Client: The target is HemK methyltransferase family member 1 from Daphnia: MIHSYRAMLSRIHASALNRHTSGKAVKHLIQCWTKKFEENQVPEAEISIKHIISSILGLQNVTRLDTVRNQILTDDEYHRLLVKTDLRLKRMPVKPETEDLVSIASELVHQLTAEEGNLFKPYCFEIGCGSGAISLALLSKHDKLRCMAIDANPAAVSLSRLNSELLGLADRASFSIAKLEDDGAIHGFSTPDSIKYDILVSNPPYIPTGEISGLEPEIFRYEDHLALDGGPDGTRLIETIIRNSPKWLRGGAFIVLEIDPRQTKIIQLISQDCGSYAGISVRKDCFGVDRFVVLRCK

The starting minibinder is: GSLSSRDVFFLTHIINEGTSLLILLASEGVLDEESVDQIYDAAARAIREYFRGSGYGEQIEAILARIKRAFRRFYERYLRS

Predicted structure:
């Protein structure tokens, strides 16, 4: 079904370009597919499309594209472009463990509701909302839930807002452009001191973005972030969330984080060192792998 | 209305791919009314097939109507730019 839909979109794209032949020029295709790959979080978007086009044109390297920037692809070359870009994009499916994250968070919302009673209106905070899929799935399952979600990418926030409107959930969802910094500050967003969230959810990126390479596209998606055990974006983001979350959360609130299994021990140690958490547990994904940490604030 | 997590993930995926193509065609300077209609029809077909026999028919048609209006509004903004 998704493959059939994407095939139809590819044909629609080709048809539109046939009605507007200047759209097949190399320089134009690089610009347009770079944006498409960026929107789909393909690592090294511009260079990826340059390699694809260079391969189609039989060029030895991507620097030769400058000599053909005004060249119009033939219909056969353009068809091959669509096939290769479609293969590149197929690595962006919804991950099965994202459903598990929502299931865990939903269980905790039910638990909080049972503890607090029928007047309780739970409030979720999501850091790194992407398309809004996690928050919107939770809202669809829990009529009294409200969500505040942030993302550093303005395009992600725009898409999240659109999805919330289209699904009829916008009245209970707020999306803001904001970034959590290493010192625990959130630039572009502030929560009034009078607001404390009941549950925090985050699926931070932990798969490292590969550099430009001839590596298989699947490798870009599954490489660890550089120095998760010591690099700038490794355990620091997760540690920053864990150390700073109590200032955003009420007593008894939950945190649900997706993690790399190799981080389990260090995350438990960080959580214990904080002194702010009454409970720390590790949960498995649908493949039986330690994938999530659940924390409960004191 | 309680769509499952999988249902919401499916809907957001269809919407994301459709809006991405609208944006791409606009940036290529080739967005036209025919493309907008075809993208909507493809999205609507995929969504209706996924929810066939589900009991969500009225809710799904409301969602599709919103998608159609949103895609039309995107095109109208593009024409004015």
């Amino acid at each position: 079904m998704i493959h059939s839909y994407r095939a139809m979109l590819s044909r629609i794209h080709a048809s539109a370009l046939n009605r507007h032949t200047s759209g097949k020029a190399v320089k134009h295709l690089i610009q347009c597919w770079t944006k498409k790959f960026e929107e789909n979080q393909v690592p090294e978007a511009e260079i990826s499309i340059k390699h694809i086009i260079s391969s189609i044109l039989g060029l030895q390297n991507v620097t030769r594209l400058d000599t053909v920037r005004n060249q119009i692809l033939t219909d056969d070359e353009y068809h091959r472009l669509l096939v290769k870009t479609d293969l590149r994009l197929k690595r962006m499916p919804v991950k099965p463990e994202t459903e598990d994250l929502v299931s865990i968070a939903s269980e905790l919302v039910h638990q909080l509701t049972a503890e607090e009673g029928n007047l309780f209106k739970p409030y979720c905070f999501e850091i790194g909302c992407g398309s809004g899929a996690i928050s919107l799935a939770l809202l669809s399952k829990h009529d009294k839930l409200r969500c505040m979600a942030i993302d550093a990418n303005p395009a992600a926030v725009s898409l999240s807002r659109l999805n919330s409107e289209l699904l009829g959930l916008a009245d209970r969802a707020s999306f803001s452009i904001a970034k959590l910094e290493d010192d625990g500050a959130i630039h572009g967003f502030s929560t009034p001191d009078s607001i404390k969230y009941d549950i925090l959810v985050s699926n931070p990126p932990y798969i490292p973005t590969g550099e430009i390479s001839g590596l298989e596209p699947e490798i870009f998606r599954y490489e660890d972030h550089l120095a998760l055990d010591g690099g700038p974006d490794g355990t620091r983001l997760i540690e920053t969330i864990i150390r700073n979350s109590p200032k955003w959360l009420r007593g008894g609130a939950f945190i649900v984080l997706e993690i790399d299994p190799r981080q389990t021990k260090i995350i438990q140690l960080i959580s214990q060192d904080c002194g702010s958490y009454a409970g720390i547990s590790v949960r498995k994904d649908c493949f039986g792998v330690d994938r999530f940490v659940v924390l409960r604030c004191k | 209305g309680s769509l499952s997590s999988r249902d919401v993930f499916f809907l957001t995926h269809i919407i994301n791919e459709g809006t991405s193509l609208l944006i791409l065609l606009a940036s290529e300077g080739v967005l036209d009314e025919e493309s907008v209609d075809q993208i909507y029809d493809a999205a609507a077909r995929a969504i209706r097939e996924y929810f066939r026999g589900s009991g969500y028919g009225e809710q799904i048609e409301a969602i599709l109507a919103r998608i159609k209006r949103a895609f039309r509004r995107f095109y109208e903004r593009y024409l004015r730019s």

Consultant: Every structure and binding outcome here is computed, not measured.

Client: Take alanine in place of the binder's Ser5, glutamine in place of Glu28 and proline in place of Ala43. Ser5 grazes target Val102, Glu28 hydrogen-bonds to target His13 and His28, and Ala43 meets target Tyr5.

Consultant: Predicted binding is about unchanged, so the starting design remains the baseline. Ala5 rests against Val102, Gln28 keeps the His13 bond, and Pro43 still meets Tyr5, suggesting little net change.

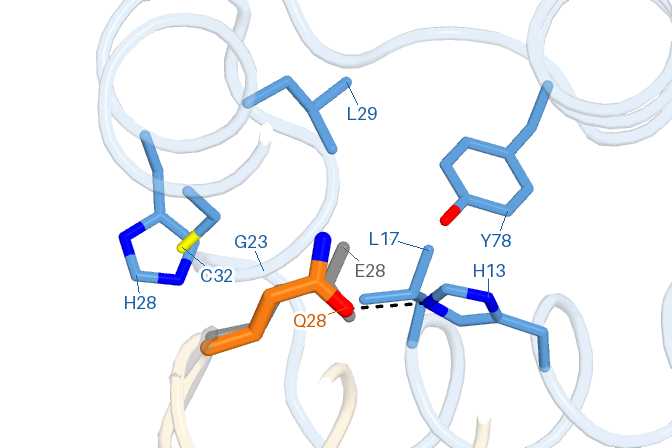
Glutamine (orange) in place of Glu28 (gray), near target His13 and His28 (blue). Throughout, dashed lines are the polar contacts of just the one model drawn; the discussion ignores those that don't recur across predictions.

Client: What about histidine in place of Arg6 and serine in place of Glu34? The originals form salt bridges with target Glu99 and Arg19, respectively.

Consultant: This mutant is predicted to bind about equally, and the baseline stays. His6 still touches Glu99 and Ser34 skims Arg19, but both bridges vanish, so neither seems essential.

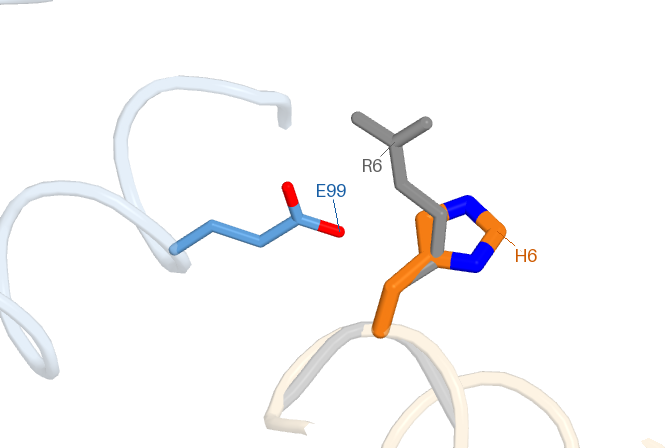
Histidine in place of Arg6, beside target Glu99.

Client: And valine in place of Thr12, which lies against target Asn163 from the first helix?

Consultant: That edit is predicted to strengthen binding and enters the baseline. Valine keeps the contact while swapping a hydroxyl for a methyl, which probably suits the nonpolar surroundings of target Ala133, Leu136 and Leu167.

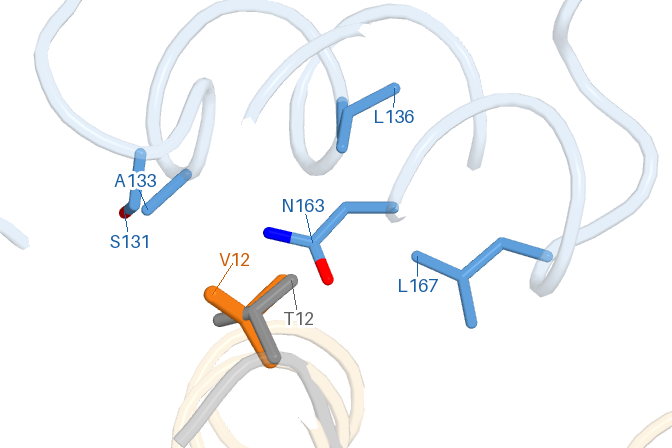
Valine in place of Thr12, among target Ala133, Leu136, Asn163 and Leu167.

Client: Consider valine in place of Arg6, alanine in place of Ile63 and lysine in place of Arg66. Arg6 touches target Glu99; in the third helix, Ile63 brushes target Leu166 and Leu167, and Arg66 hydrogen-bonds to Leu166's backbone.

Consultant: Together they are predicted to destabilize the complex severely, so the baseline holds. No reliable placement emerges. Shorter side chains may loosen the hold around Leu166, but the edits can't be separated.

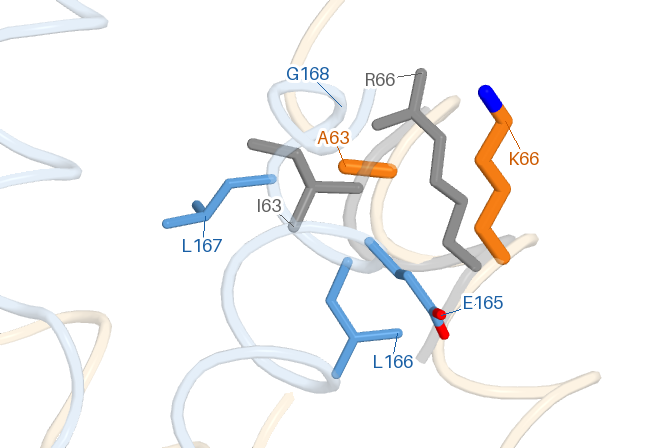
Lysine in place of Arg66 and alanine in place of Ile63, overlaid on the baseline's pose near target Leu166 and Leu167.

Client: How about aspartate in place of Leu11, glutamine in place of Val30 and methionine in place of Glu34? Leu11 contacts target Leu167, Val30 target Leu17 and His20, and Glu34 target Arg19.

Consultant: Binding is predicted to weaken greatly, and we keep the baseline. The binder's position becomes uncertain. Since Glu34's bridge seemed dispensable earlier, I suspect the polar replacements at hydrophobic contacts, especially a charge against Leu167.

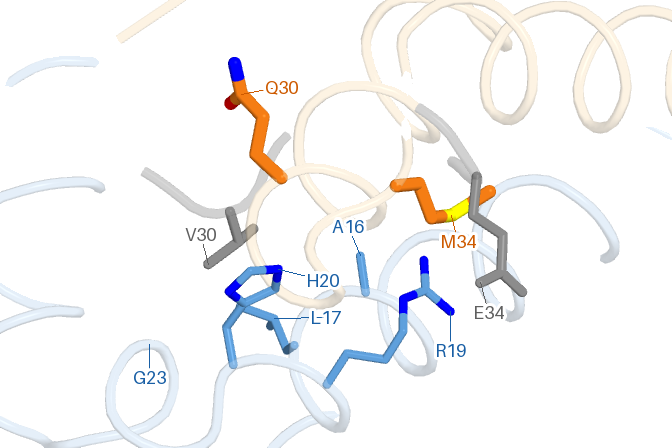
Glutamine in place of Val30 and methionine in place of Glu34, overlaid on the baseline's pose near target Leu17, Arg19 and His20.

Client: Suppose we put tyrosine in place of Glu17 and phenylalanine in place of Leu25. Glu17 touches the target's Tyr5 and pairs with its Arg6; Leu25 touches its His13 and Ala16.

Consultant: The pair is predicted to stabilize the complex, becoming the baseline. Tyr17 lies against both former partners and hydrogen-bonds to that arginine, while Phe25 also reaches target Ile12. The rings plausibly cover this target helix better. Binder Ser20 also gains a hydrogen bond to target Arg91.

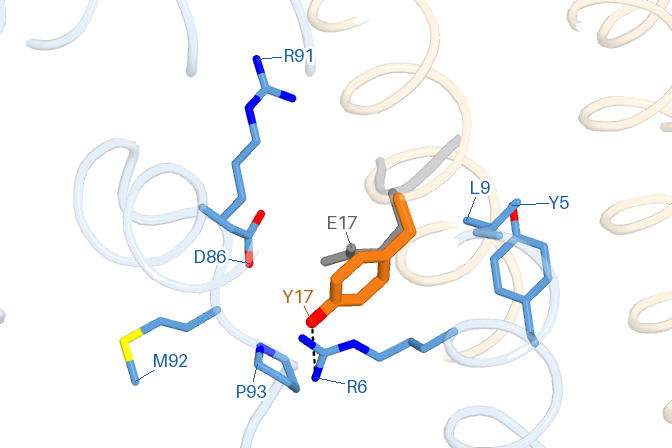
Tyrosine in place of Glu17, near target Tyr5 and Arg6.

Client: What of tyrosine in place of Phe9, with lysine in place of Arg66? Phe9 nestles among target Val94, Thr98, Glu99, Val102, Ala133 and Ala137; Arg66 holds target Leu166.

Consultant: This mutant is predicted to weaken binding sharply and is dropped. It has no dependable pose. Phe9's pocket may lack room for a hydroxyl, though Lys66 appears in two heavy losses and could be responsible.

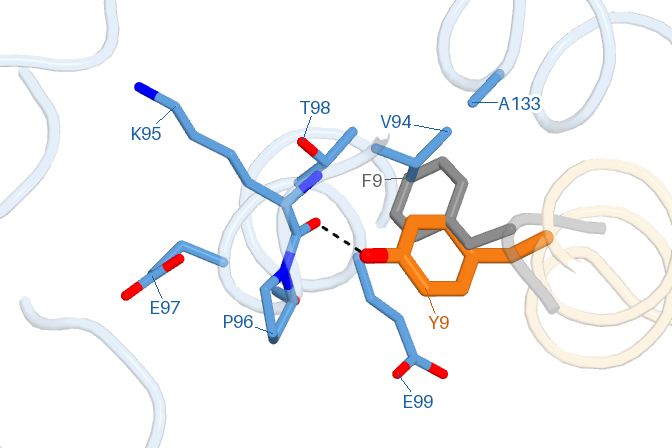
Tyrosine in place of Phe9, near target Val94, Thr98, Glu99 and Ala133.

Client: Now arginine in place of Phe10, which contacts target Met1 and Ile2, and valine in place of Ala70, which grazes target Leu162 and Leu166?

Consultant: They are predicted to destabilize the complex substantially, leaving the baseline standing. The binder shifts: Val70 meets Leu162, but Arg10 only skims target Gln41, and Glu28 loses its bond to target His13. Trading a hydrophobic ring for a charge may unseat it, as might extra bulk at 70.

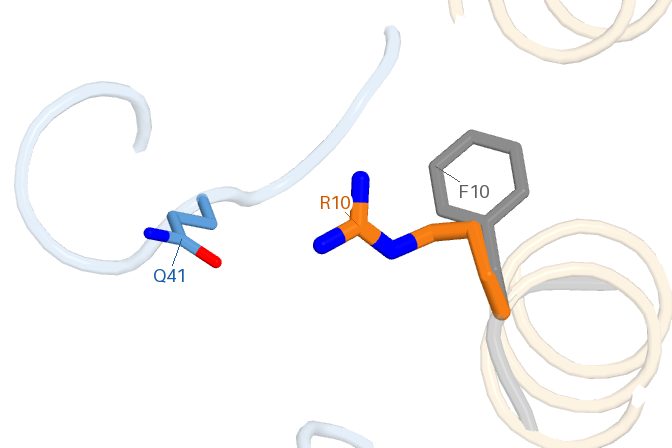
Arginine in place of Phe10 near target Gln41, with the old binder overlaid on the new pose.

Client: Take glycine in place of Leu3, glutamate in place of Asn16 and glutamine in place of Arg45. Leu3 makes a backbone hydrogen bond with target Ser140, Asn16 bonds to target Asn163 and touches Leu159, and Arg45 touches target Met8.

Consultant: Predicted binding is far weaker, so none carries forward. The Leu159 and Met8 contacts survive, but both hydrogen bonds disappear. Glycine may loosen its loop, and glutamate lacks asparagine's hydrogen-bond donor.

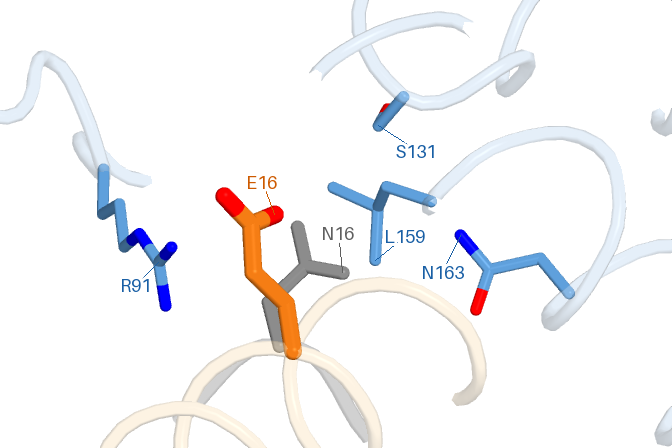
Glutamate in place of Asn16, near target Leu159 and Asn163.

Client: And leucine in place of Phe25, with glutamate in place of Gln38? Both currently touch target Ile12, and Phe25 also covers target His13 and Ala16.

Consultant: These edits are predicted to weaken binding, and the baseline stays. Leu25 falls short of Ile12, though Glu38 still touches it and other binder residues move in. The missing ring or the new charge beside a hydrophobic residue could explain it.

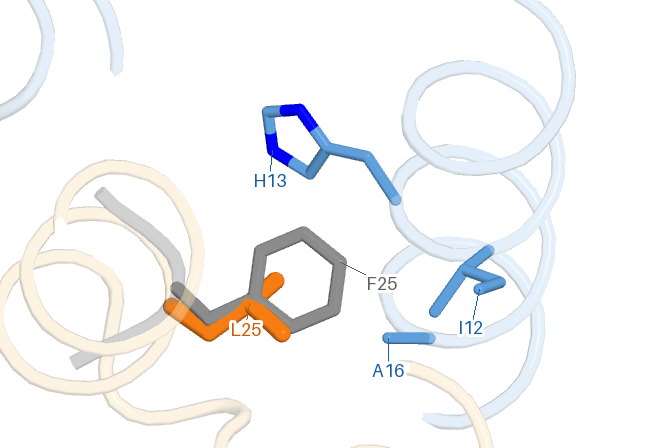
Leucine in place of Phe25, near target Ile12, His13 and Ala16.

Client: What about alanine in place of Val12, which contacts target Ala133 and Asn163, and lysine in place of Asp32, a loop residue paired with target Arg19?

Consultant: The combination is predicted to destabilize the complex greatly and is set aside. No trustworthy arrangement appears. Alanine may leave a cavity, and lysine could repel Arg19.

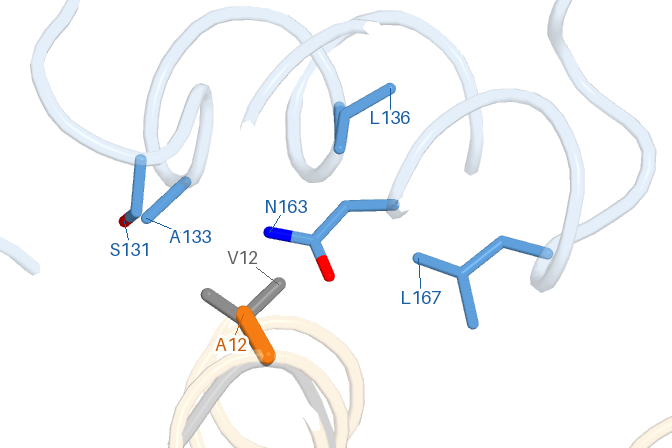
Alanine in place of Val12, overlaid on the baseline's pose near target Ala133 and Asn163.

Client: Consider proline in place of Ser5, aspartate in place of Ser20 and glutamine in place of Leu24. Ser5 touches target Val102, Ser20 bonds to target Arg91, and Leu24 contacts target His13, Trp33 and Leu82.

Consultant: This mutant is predicted to strengthen binding and becomes the baseline. Pro5 adds target Lys141, Asp20 forms salt bridges with target Lys36 and Arg91, and Gln24 hydrogen-bonds to Lys36. Matching that basic patch may outweigh repulsion from nearby target Asp86, though no edit is isolated.

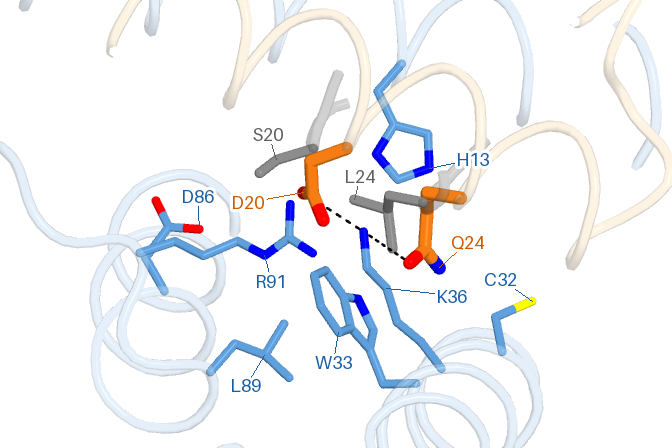
Glutamine in place of Leu24 and aspartate in place of Ser20, near target Lys36, Asp86 and Arg91.

Client: How about valine in place of Gly18 and leucine in place of Glu28? Gly18 makes a backbone hydrogen bond with target Tyr5, and Glu28 bonds to target His13.

Consultant: They are predicted to stabilize the complex and join the baseline. Neither new residue touches the target consistently, and the binder loses contacts with target Met1 and Ile2, so the contacts don't explain the gain.

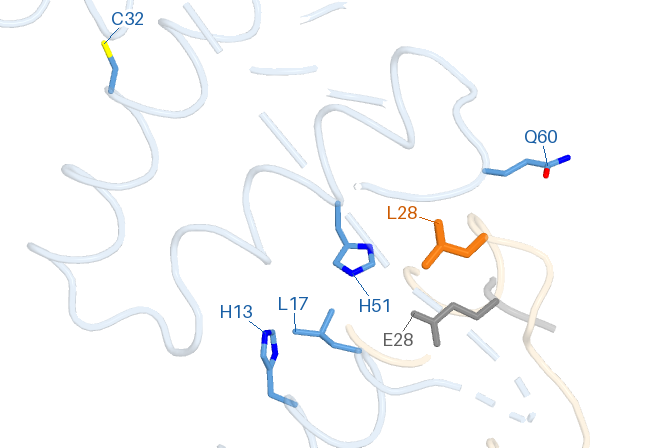
Leucine in place of Glu28, near target His13 and Leu17.

Client: And tyrosine in place of Phe10, now against target Tyr5, with isoleucine in place of Ala42, against target Ile12?

Consultant: Predicted binding hardly moves, so the baseline stays. Neither replacement keeps a consistent contact, suggesting these positions now contribute little.

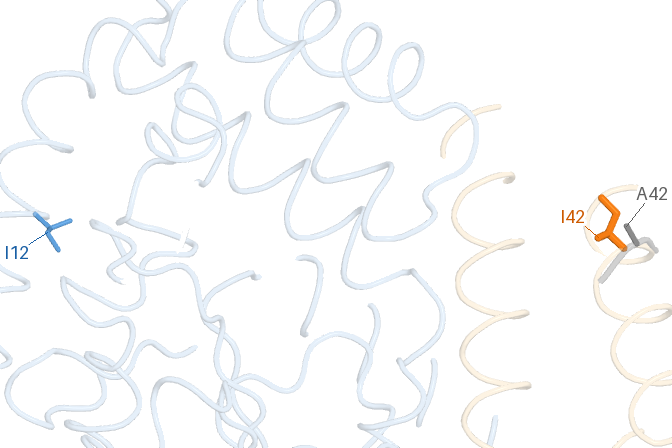
Isoleucine in place of Ala42, near target Ile12.

Client: Which design is best overall?

Consultant: The one carrying Pro5, Val12, Tyr17, Val18, Asp20, Gln24, Phe25 and Leu28, predicted to bind far more strongly than the start: GSLSPRDVFFLVHIINYVTDLLIQFASLGVLDEESVDQIYDAAARAIREYFRGSGYGEQIEAILARIKRAFRRFYERYLRS

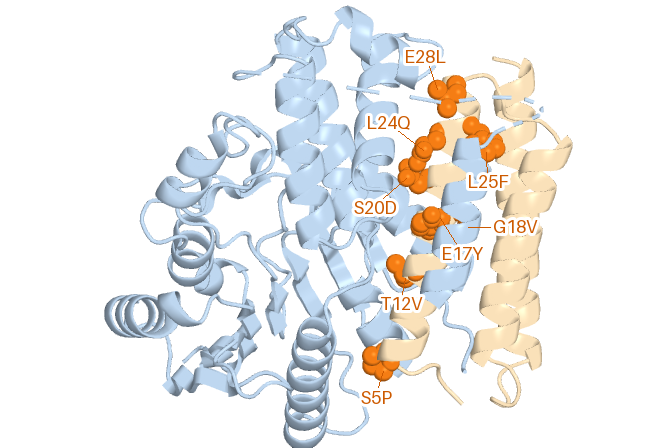
The final complex, with the target pale blue, the binder pale orange and changed side chains as orange spheres.

Client: What does this target want from a binder?

Consultant: The predictions favor a hydrophobic face on the first helix: Phe9 in the pocket by target Val94 and Val102, Leu11 against target Leu167, and valine at 12, the only gain traced to one edit. They also favor rings at 17 and 25, Asn16 bonded to target Asn163, acids at 20 and 32 facing target Arg91 and Arg19, and Arg66 holding target Leu166's backbone.

Judging from combined edits, avoid putting charges on hydrophobic contacts, shrinking residue 12, adding a hydroxyl to Phe9, or facing target Arg19 with lysine.